The site on this bacterial macro domain-containing protein poses a mixed chemical problem. Acidic side chains, which usually want water or a positive partner, lie alongside hydrophobic ones and exposed backbone, and an antibody Fv has to accommodate them all.

Target: MHIEKLEPGEVFVFGANATGAHGAGAARTAYEKFGAVWGQGNGLQGQSYGIDTMSGREVMAREVDVFLDFARQHPELTFLVTPIGCGIAGYTPAEVAPLFGDVPENVVLPEQFTEVLGD

Starting Fv: VH: QVQLVQSGGGVVQPRRSLRLSCAASGFDFSKYRMHWVRQAPGKGLEWVAVIKLKPDVKYYADSVKGRFTVSRDNSKNTLYLQMNSLRAEDTSVYYCARANYYKRGGYRRYQYFDTWGQGTLVTVSS VL: QPVLTQPPSASGSPGQRVTISCSGSSSFMGRSKINWYQQLPGTAPKLLIYSNNKRPSGVPDRFSGSKSGTSASLAISGLQSEDEAVYYCAAWKNPSSKDVVFGGGTKLTVL

The predicted pose of the binder on its target:
């Protein structure tokens, strides 16, 4: 599963750390291809959006809620969520997918999460 | 091979109830969203309801909300539409339809109806 | 509440090429993918085109779809008498949308 390019209005949502060190995995892809900003941890960055998955479960849950509120306020954009937290952060799709149980229609979840959610 | 076979239609009086059935075969029914779409005589297609893979996740068109209930029994591979408080304007051919996805890069993106049932006429008249 | 608009009718002679349009607001058309359904007289709809221009297995290549700007088109080349049907365009509002929007349908007559 791999996104090589974005259509206009698409936003790549990736797992980040608090310091914005986008050196590996989806964060590196966001930095190299989609306008993520080295040194910016969370939030909208070019055609990408960072969610802090490296500061513990409760921080990740709050960061997901902030992201979903952002997506609701930007219905003109489409958010392609990677399997955040399921790489270096070490969470399973079963642990992360429930944070996305009620998403706006412009948020597109990866198959790993939709399989857990029964969507 | 993939088949949706409908039953349960008929002529009913206003304010009465009717249940439609849609029996699936040739695929894993539990893995697909299912929809109801209706067509009034001489008119176009109107979306009515969807039920997701988890049977408690359902949505309805405003015109039927509170009166119609979609359900599924995955053990019987059957989709249902319970229609209560029927009105003359509910007179239609009712179709069940299986939704599929166009996938891109591990994402289920855009939907389409790849299979339709044969249709069941419901006539609501005095 | 998005709307997809189609001409109510179209016609052509056997062997000709006809096109059927489907239009909507620029914002809706820009974020959606258009599907086309063929409904032969007295039958259920059948998928003809999905994702603007893709044909499912079993649909002849004389059926094609396109989308540009605020409009989508279904083209039928080599028109045959059995193509006489109503053609509907349809789209979901967003990729994760629960509900579908249908166009009003175009009745194609083959003369």
């Amino acid at each position: 599963m791999h996104i090589e390019k974005l259509e206009p209005g698409e936003v790549f949502v990736f797992g980040a750390n608090a310091t914005g060190a986008h050196g590996a995995g989806a964060a590196r892809t966001a930095y190299e291809k989609f306008g993520a900003v080295w040194g910016q941890g969370n939030g909208l960055q070019g055609q990408s959006y960072g969610i802090d998955t490296m500061s513990g479960r409760e921080v990740m849950a709050r960061e997901v809620d902030v992201f979903l509120d952002f997506a609701r306020q930007h219905p003109e954009l489409t958010f392609l969520v990677t399997p955040i937290g399921c790489g270096i952060a070490g969470y399973t799709p079963a642990e992360v997918a429930p944070l996305f149980g009620d998403v706006p229609e412009n948020v597109v979840l990866p198959e790993q999460f939709t399989e857990v959610l029964g969507d | 091979q993939v088949q949706l076979v409908q039953s349960g239609g008929g002529v009913v009086q206003p304010r009465r109830s009717l249940r439609l059935s849609c029996a699936a075969s040739g695929f894993d029914f539990s893995k697909y969203r299912m929809h109801w779409v209706r067509q009034a005589p001489g008119k176009g297609l109107e979306w009515v309801a969807v039920i997701k893979l988890k049977p408690d996740v359902k949505y309805y068109a405003d015109s039927v909300k509170g009166r119609f209930t979609v359900s599924r029994d995955n053990s019987k591979n059957t989709l249902y539409l319970q229609m209560n408080s029927l009105r003359a304007e509910d007179t239609s051919v009712y179709y069940c339809a299986r939704a599929n996805y166009y996938k891109r890069g591990g994402y289920r993106r855009y939907q389409y109806f790849d299979t339709w049932g044969q249709g069941t006429l419901v006539t609501v008249s005095s | 509440q998005p709307v997809l608009t189609q001409p109510p009718s179209a016609s052509g002679s056997p062997g000709q090429r006809v096109t059927i349009s489907c239009s909507g607001s620029s914002s809706f058309m820009g974020r959606s993918k258009i599907n086309w359904y063929q409904q032969l007289p007295g039958t259920a709809p059948k998928l003809l085109i999905y994702s603007n221009n893709k044909r499912p297995s079993g649909v002849p290549d004389r059926f094609s779809g396109s989308k540009s700007g605020t409009s989508a088109s279904l083209a039928i080349s080599g028109l045959q008498s059995e193509d006489e049907a109503v053609y509907y365009c349809a789209a979901w509002k967003n990729p994760s949308s629960k509900d579908v929007v249908f166009g009003g349908g175009t009745k194609l007559t083959v003369l």

Every structure and outcome here is a model's prediction, untested by experiment. Numbering is sequential along each chain; antibody residues are marked VH or VL, and unmarked residues are the target's. Each trial is compared with the parent, the best design so far.

## Trial 1: VH 107

Here's the takeaway for VH Y107->I: predicted binding deteriorates. This CDR-H3 tyrosine lies against I3, L80, V81, V108, L109 and P110 and hydrogen-bonds to the V81 backbone. Isoleucine is hydrophobic too, but probably cannot span the patch and has no hydroxyl. The variant has no reliable pose, and tyrosine stays.

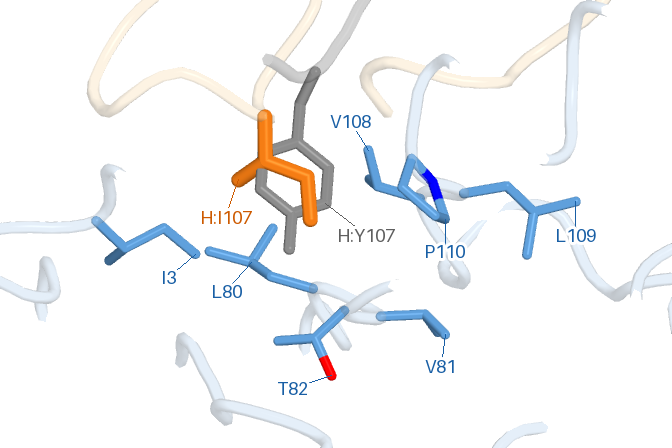
VH Y107->I near target I3, L80, V81 and V108, with the old side chain gray, the new one orange and target residues blue. These views use one predicted model apiece and draw its polar contacts as dashes; the description keeps to bonds found in a majority of the models.

## Trial 2: VH 109

The predicted affinity of VH R109->I, set against the parent, comes out ahead. This CDR-H3 position gives up a salt bridge with E10 and only grazes L80 and V108. Meanwhile VH R104 gains contact with I3, and VH G105 forms a backbone hydrogen bond with H2, so the benefit may come from the loop settling differently. This variant becomes the parent.

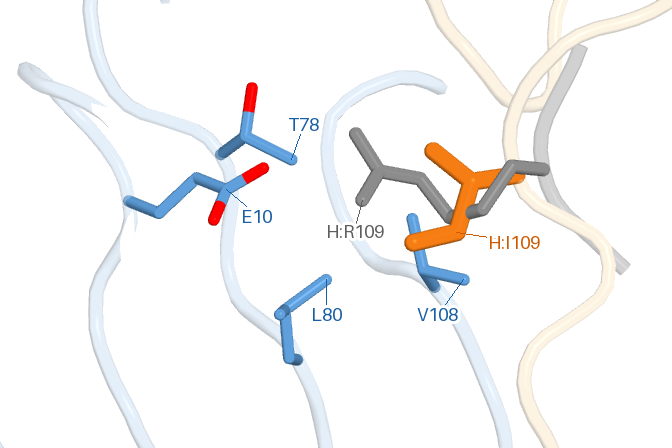
VH R109->I with target E10, T78, L80 and V108.

## Trial 3: VL 34

In the model, VL I34->L appears neutral for binding. Neither residue at this CDR-L1 position contacts the target consistently, and the two are alike in size and character. The parent is unchanged.

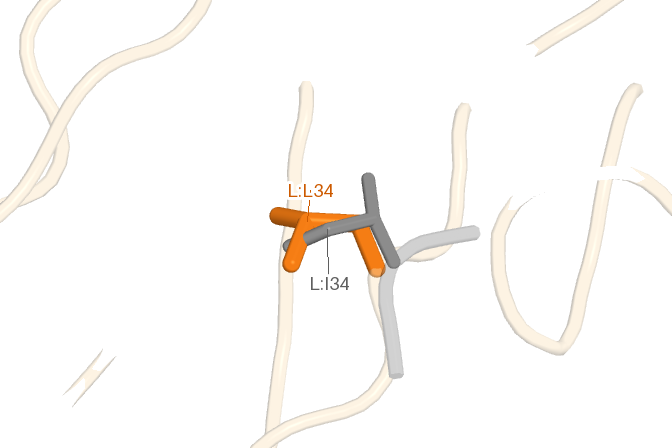
VL I34->L, with no target residue close enough to draw.

## Trial 4: VL 98

For mutant VL K98->E, predicted binding is diminished. The CDR-L3 lysine forms a salt bridge with E105, while the variant cannot be placed with confidence. Reversing the charge probably turns attraction into repulsion, especially with VL D99 already near E105. Lysine is retained.

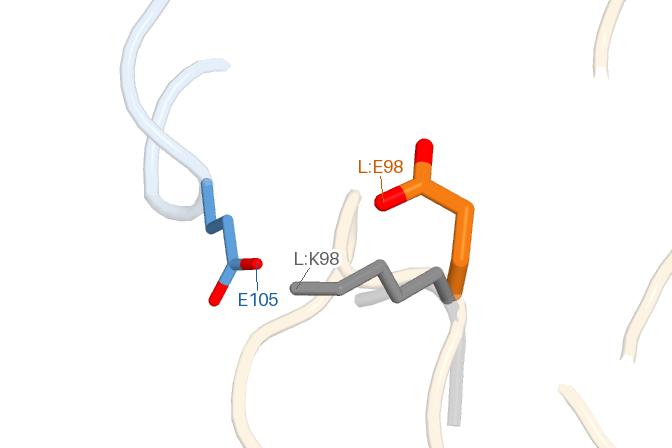
VL K98->E beside target E105.

## Trial 5: VH 105 and VL 96

Computed binding strength for VH G105->L + VL S96->H seems lower than for the parent. In CDR-H3, leucine loses glycine's backbone hydrogen bond with H2 and only brushes K5, L6, E10 and L80. In CDR-L3, histidine keeps serine's contacts with E105 and touches V108, but loses the hydrogen bond to the V107 backbone. The salt bridge from VH K52 to D119 also goes. Added bulk may displace either loop, and neither substitution is kept.

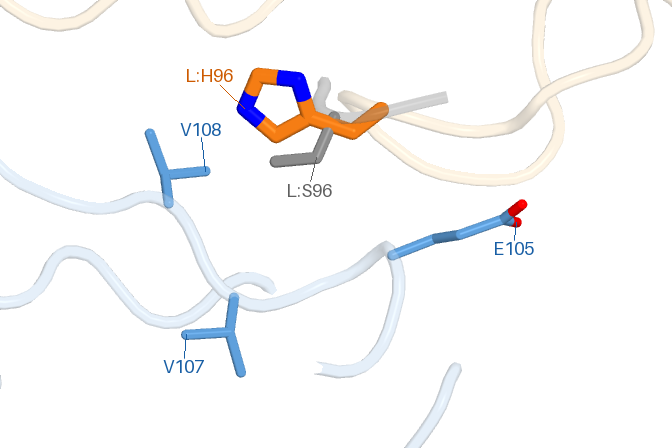
VL S96->H with target E105, V107 and V108.

## Trial 6: VH 104 and VL 96

So, VH R104->I + VL S96->F versus the parent: the variant is predicted to bind far more weakly, and has no dependable pose. The CDR-H3 arginine pairs with E7 and E10 and rests on I3, while the serine bonds to the E105 and V107 backbone. Both polar side chains give way to hydrophobic ones, so either could be responsible. The parent stands.

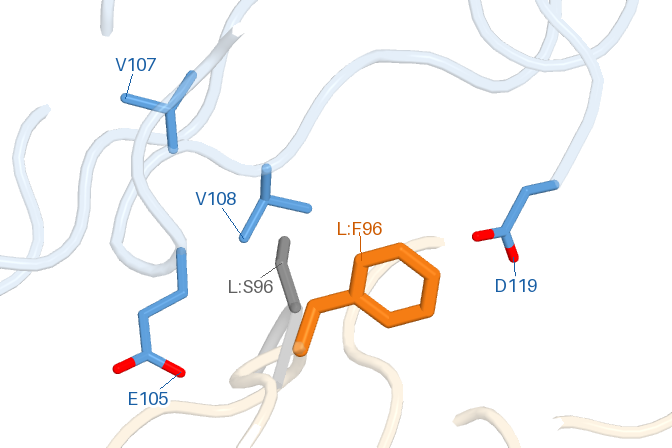
VL S96->F with target E105, V107, V108 and D119.

## Trial 7: VL 97

The takeaway for VL S97->N is that predicted binding deteriorates sharply. This CDR-L3 serine hydrogen-bonds to E105. Asparagine can donate hydrogen bonds too, but its longer amide may not suit the spacing, an inference left open because the variant's placement is uncertain. Serine stays.

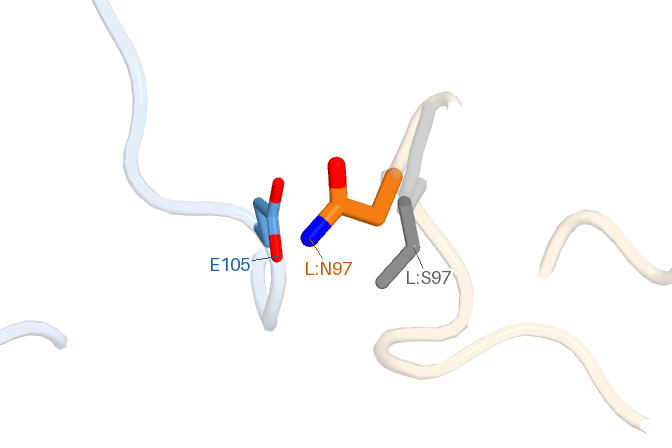
VL S97->N, laid onto the parent's pose, beside target E105.

## Trial 8: VH 103

The modelled affinity of VH K103->R comes out even with the parent's. Both residues form a salt bridge from CDR-H3 to E111, suggesting that either positive group serves. The parent keeps its lysine.

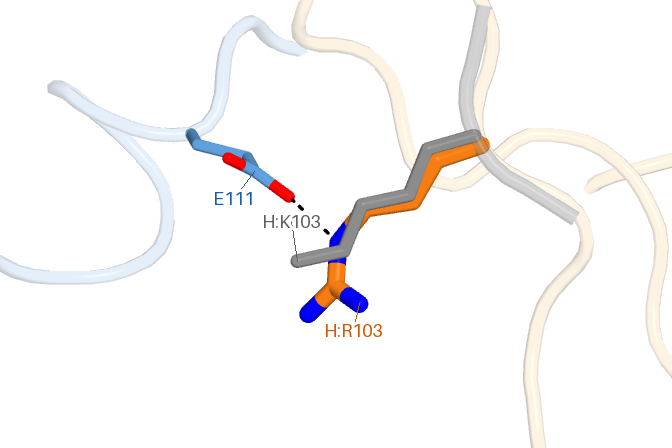
VH K103->R beside target E111.

## Trial 9: VH 107

According to the prediction, VH Y107->T appears to compromise binding severely. In this parent, the tyrosine also reaches M1 and bonds to the backbone of both V81 and T82. Threonine yields no trustworthy pose. It offers a hydroxyl but, like isoleucine, is short and branched, which suggests that the ring's reach and broad surface matter. Tyrosine remains.

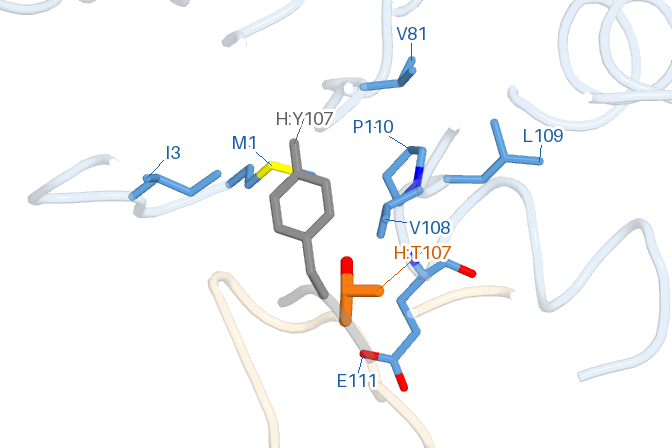
VH Y107->T with target M1, I3, V81, V108, L109, P110 and E111.

## Trial 10: VH 53 and VH 104

With mutant VH L53->I + VH R104->Q, computed binding is greatly diminished, and no pose is convincing. The CDR-H2 leucine lies against G118 and D119, a fit that different branching could disturb. Glutamine is polar but cannot replace arginine's salt bridges to E7 and E10. Both variants lacking VH R104 fare badly, hinting that its charge matters, though neither isolates it. The pair is dropped.

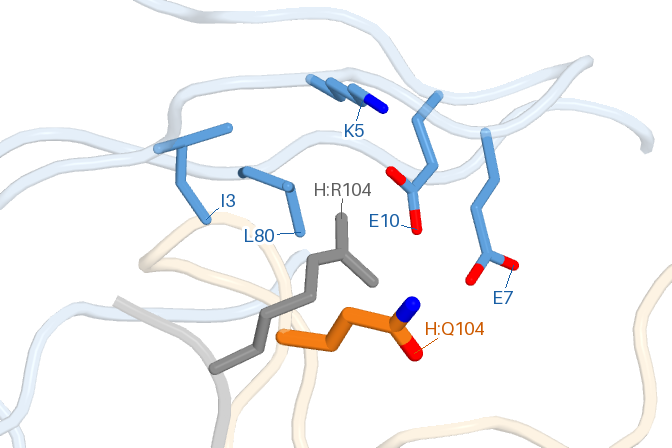
VH R104->Q, laid onto the parent's pose, with target I3, K5, E7, E10 and L80.

## Trial 11: VH 52 and VL 94

Predicted binding strength for VH K52->L + VL N94->G seems higher than for the parent. In CDR-H2, leucine rests against D119 in place of lysine's salt bridge. In CDR-L3, glycine keeps little of asparagine's contact with E105. New contacts join VH I109 to V108, VL S27 to P75 and VL P95 to N106, while VH L53 loses contact with D119, and VL S96 and VL S97 loosen their hold on E105. The interface may be reseating, but neither substitution can be credited alone. Both enter the parent.

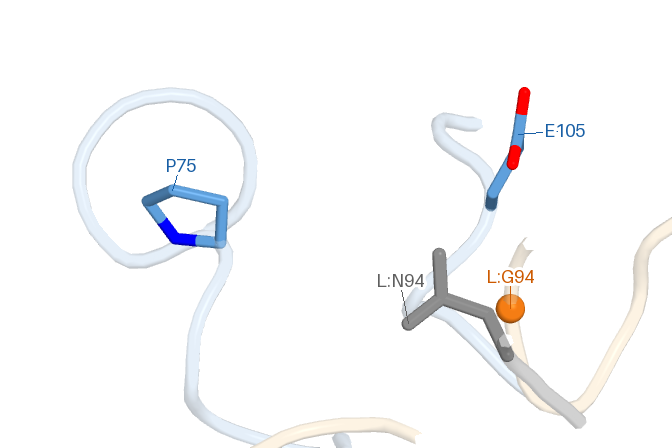
VL N94->G with target P75 and E105.

## Trial 12: VL 28

VL F28->Y versus the parent: the variant is expected to bind tighter. Neither ring at this CDR-L1 position has a lasting target contact. Elsewhere, VH L53 and VH K54 gain backbone hydrogen bonds with G118, and VH L53 again meets D119. VH I109 leaves V108, and hydrogen bonds from VH Y107 to T82 and VH Y110 to E10 disappear. The contacts do not explain how the added hydroxyl helps. The substitution is carried forward.

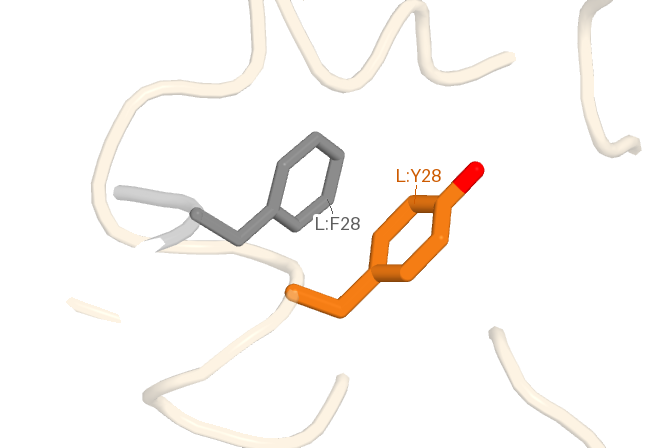
VL F28->Y, with no target residue within drawing range.

## Trial 13: VL 92 and VL 98

Here's the takeaway for VL W92->S + VL K98->R: predicted binding holds steady. In this parent, neither CDR-L3 residue engages the target consistently. Serine does not either, and arginine merely skims V103. Unlike the earlier glutamate, it preserves the positive charge, which may be why it is tolerated. Neither is adopted.

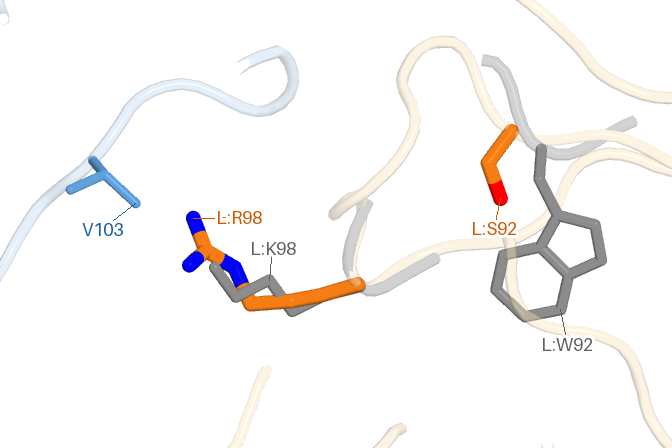
VL W92->S + VL K98->R with target V103.

## Trial 14: VH 33 and VL 97

The computed affinity of VH R33->K + VL S97->N comes out far behind the parent's. In CDR-H1, lysine loses arginine's salt bridge with D119, perhaps through shorter reach. Asparagine replaces serine's hydrogen bond and close fit to E105 with a backbone hydrogen bond. CDR-H2 loses its backbone bonds to G118, and new contacts with L80, E7 and E10 apparently do not compensate. VL S97->N was already very costly alone, so lysine's share is unknown. The parent is retained.

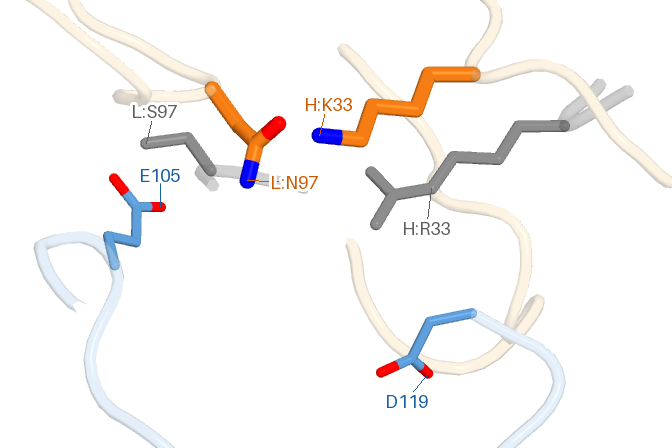
VH R33->K + VL S97->N with target E105 and D119.

## Trial 15: VH 100

In the model, VH N100->S appears to leave binding unchanged. Neither small polar residue at this CDR-H3 position makes a stable target contact, and asparagine stays.

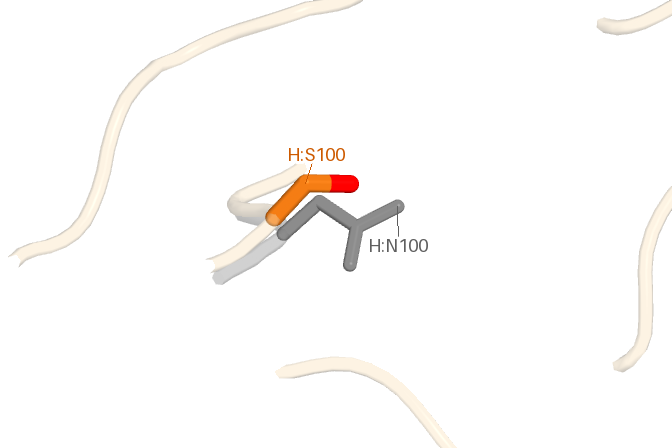
VH N100->S, with no target residue near enough to show.

## What the predictions favor

The best design is the trial 12 variant, carrying VH K52->L + VH R109->I + VL F28->Y + VL N94->G. It is predicted to bind far better than the starting Fv, with moderate confidence in its modelled interface.

Final Fv: VH: QVQLVQSGGGVVQPRRSLRLSCAASGFDFSKYRMHWVRQAPGKGLEWVAVILLKPDVKYYADSVKGRFTVSRDNSKNTLYLQMNSLRAEDTSVYYCARANYYKRGGYRIYQYFDTWGQGTLVTVSS VL: QPVLTQPPSASGSPGQRVTISCSGSSSYMGRSKINWYQQLPGTAPKLLIYSNNKRPSGVPDRFSGSKSGTSASLAISGLQSEDEAVYYCAAWKGPSSKDVVFGGGTKLTVL

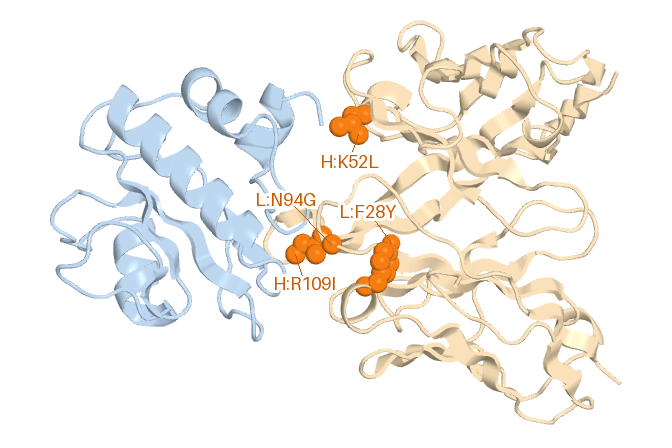
The final complex, with the target pale blue, the Fv pale orange and side chains that differ from the start as orange spheres.

The predictions favor a large aromatic side chain at VH 107, covering the patch around I3, L80 and V108 and hydrogen-bonding to the V81 backbone. They favor small hydroxyl side chains at VL 96 and VL 97, around E105, with the clearer evidence at VL 97. Arginines at VH 104 and VH 33 pair with E10 and D119, though neither was changed alone, and the backbone of VH 53 and VH 54 holds G118.

Not every salt bridge needs keeping: isoleucine is preferred at VH 109, and leucine at VH 52 works in company with glycine at VL 94. Tyrosine is favored at VL 28 without direct contact. The changes to avoid are short, branched residues at VH 107, asparagine at VL 97, negative charge at VL 98 and, more tentatively, bulk at VL 96 or loss of charge at VH 104.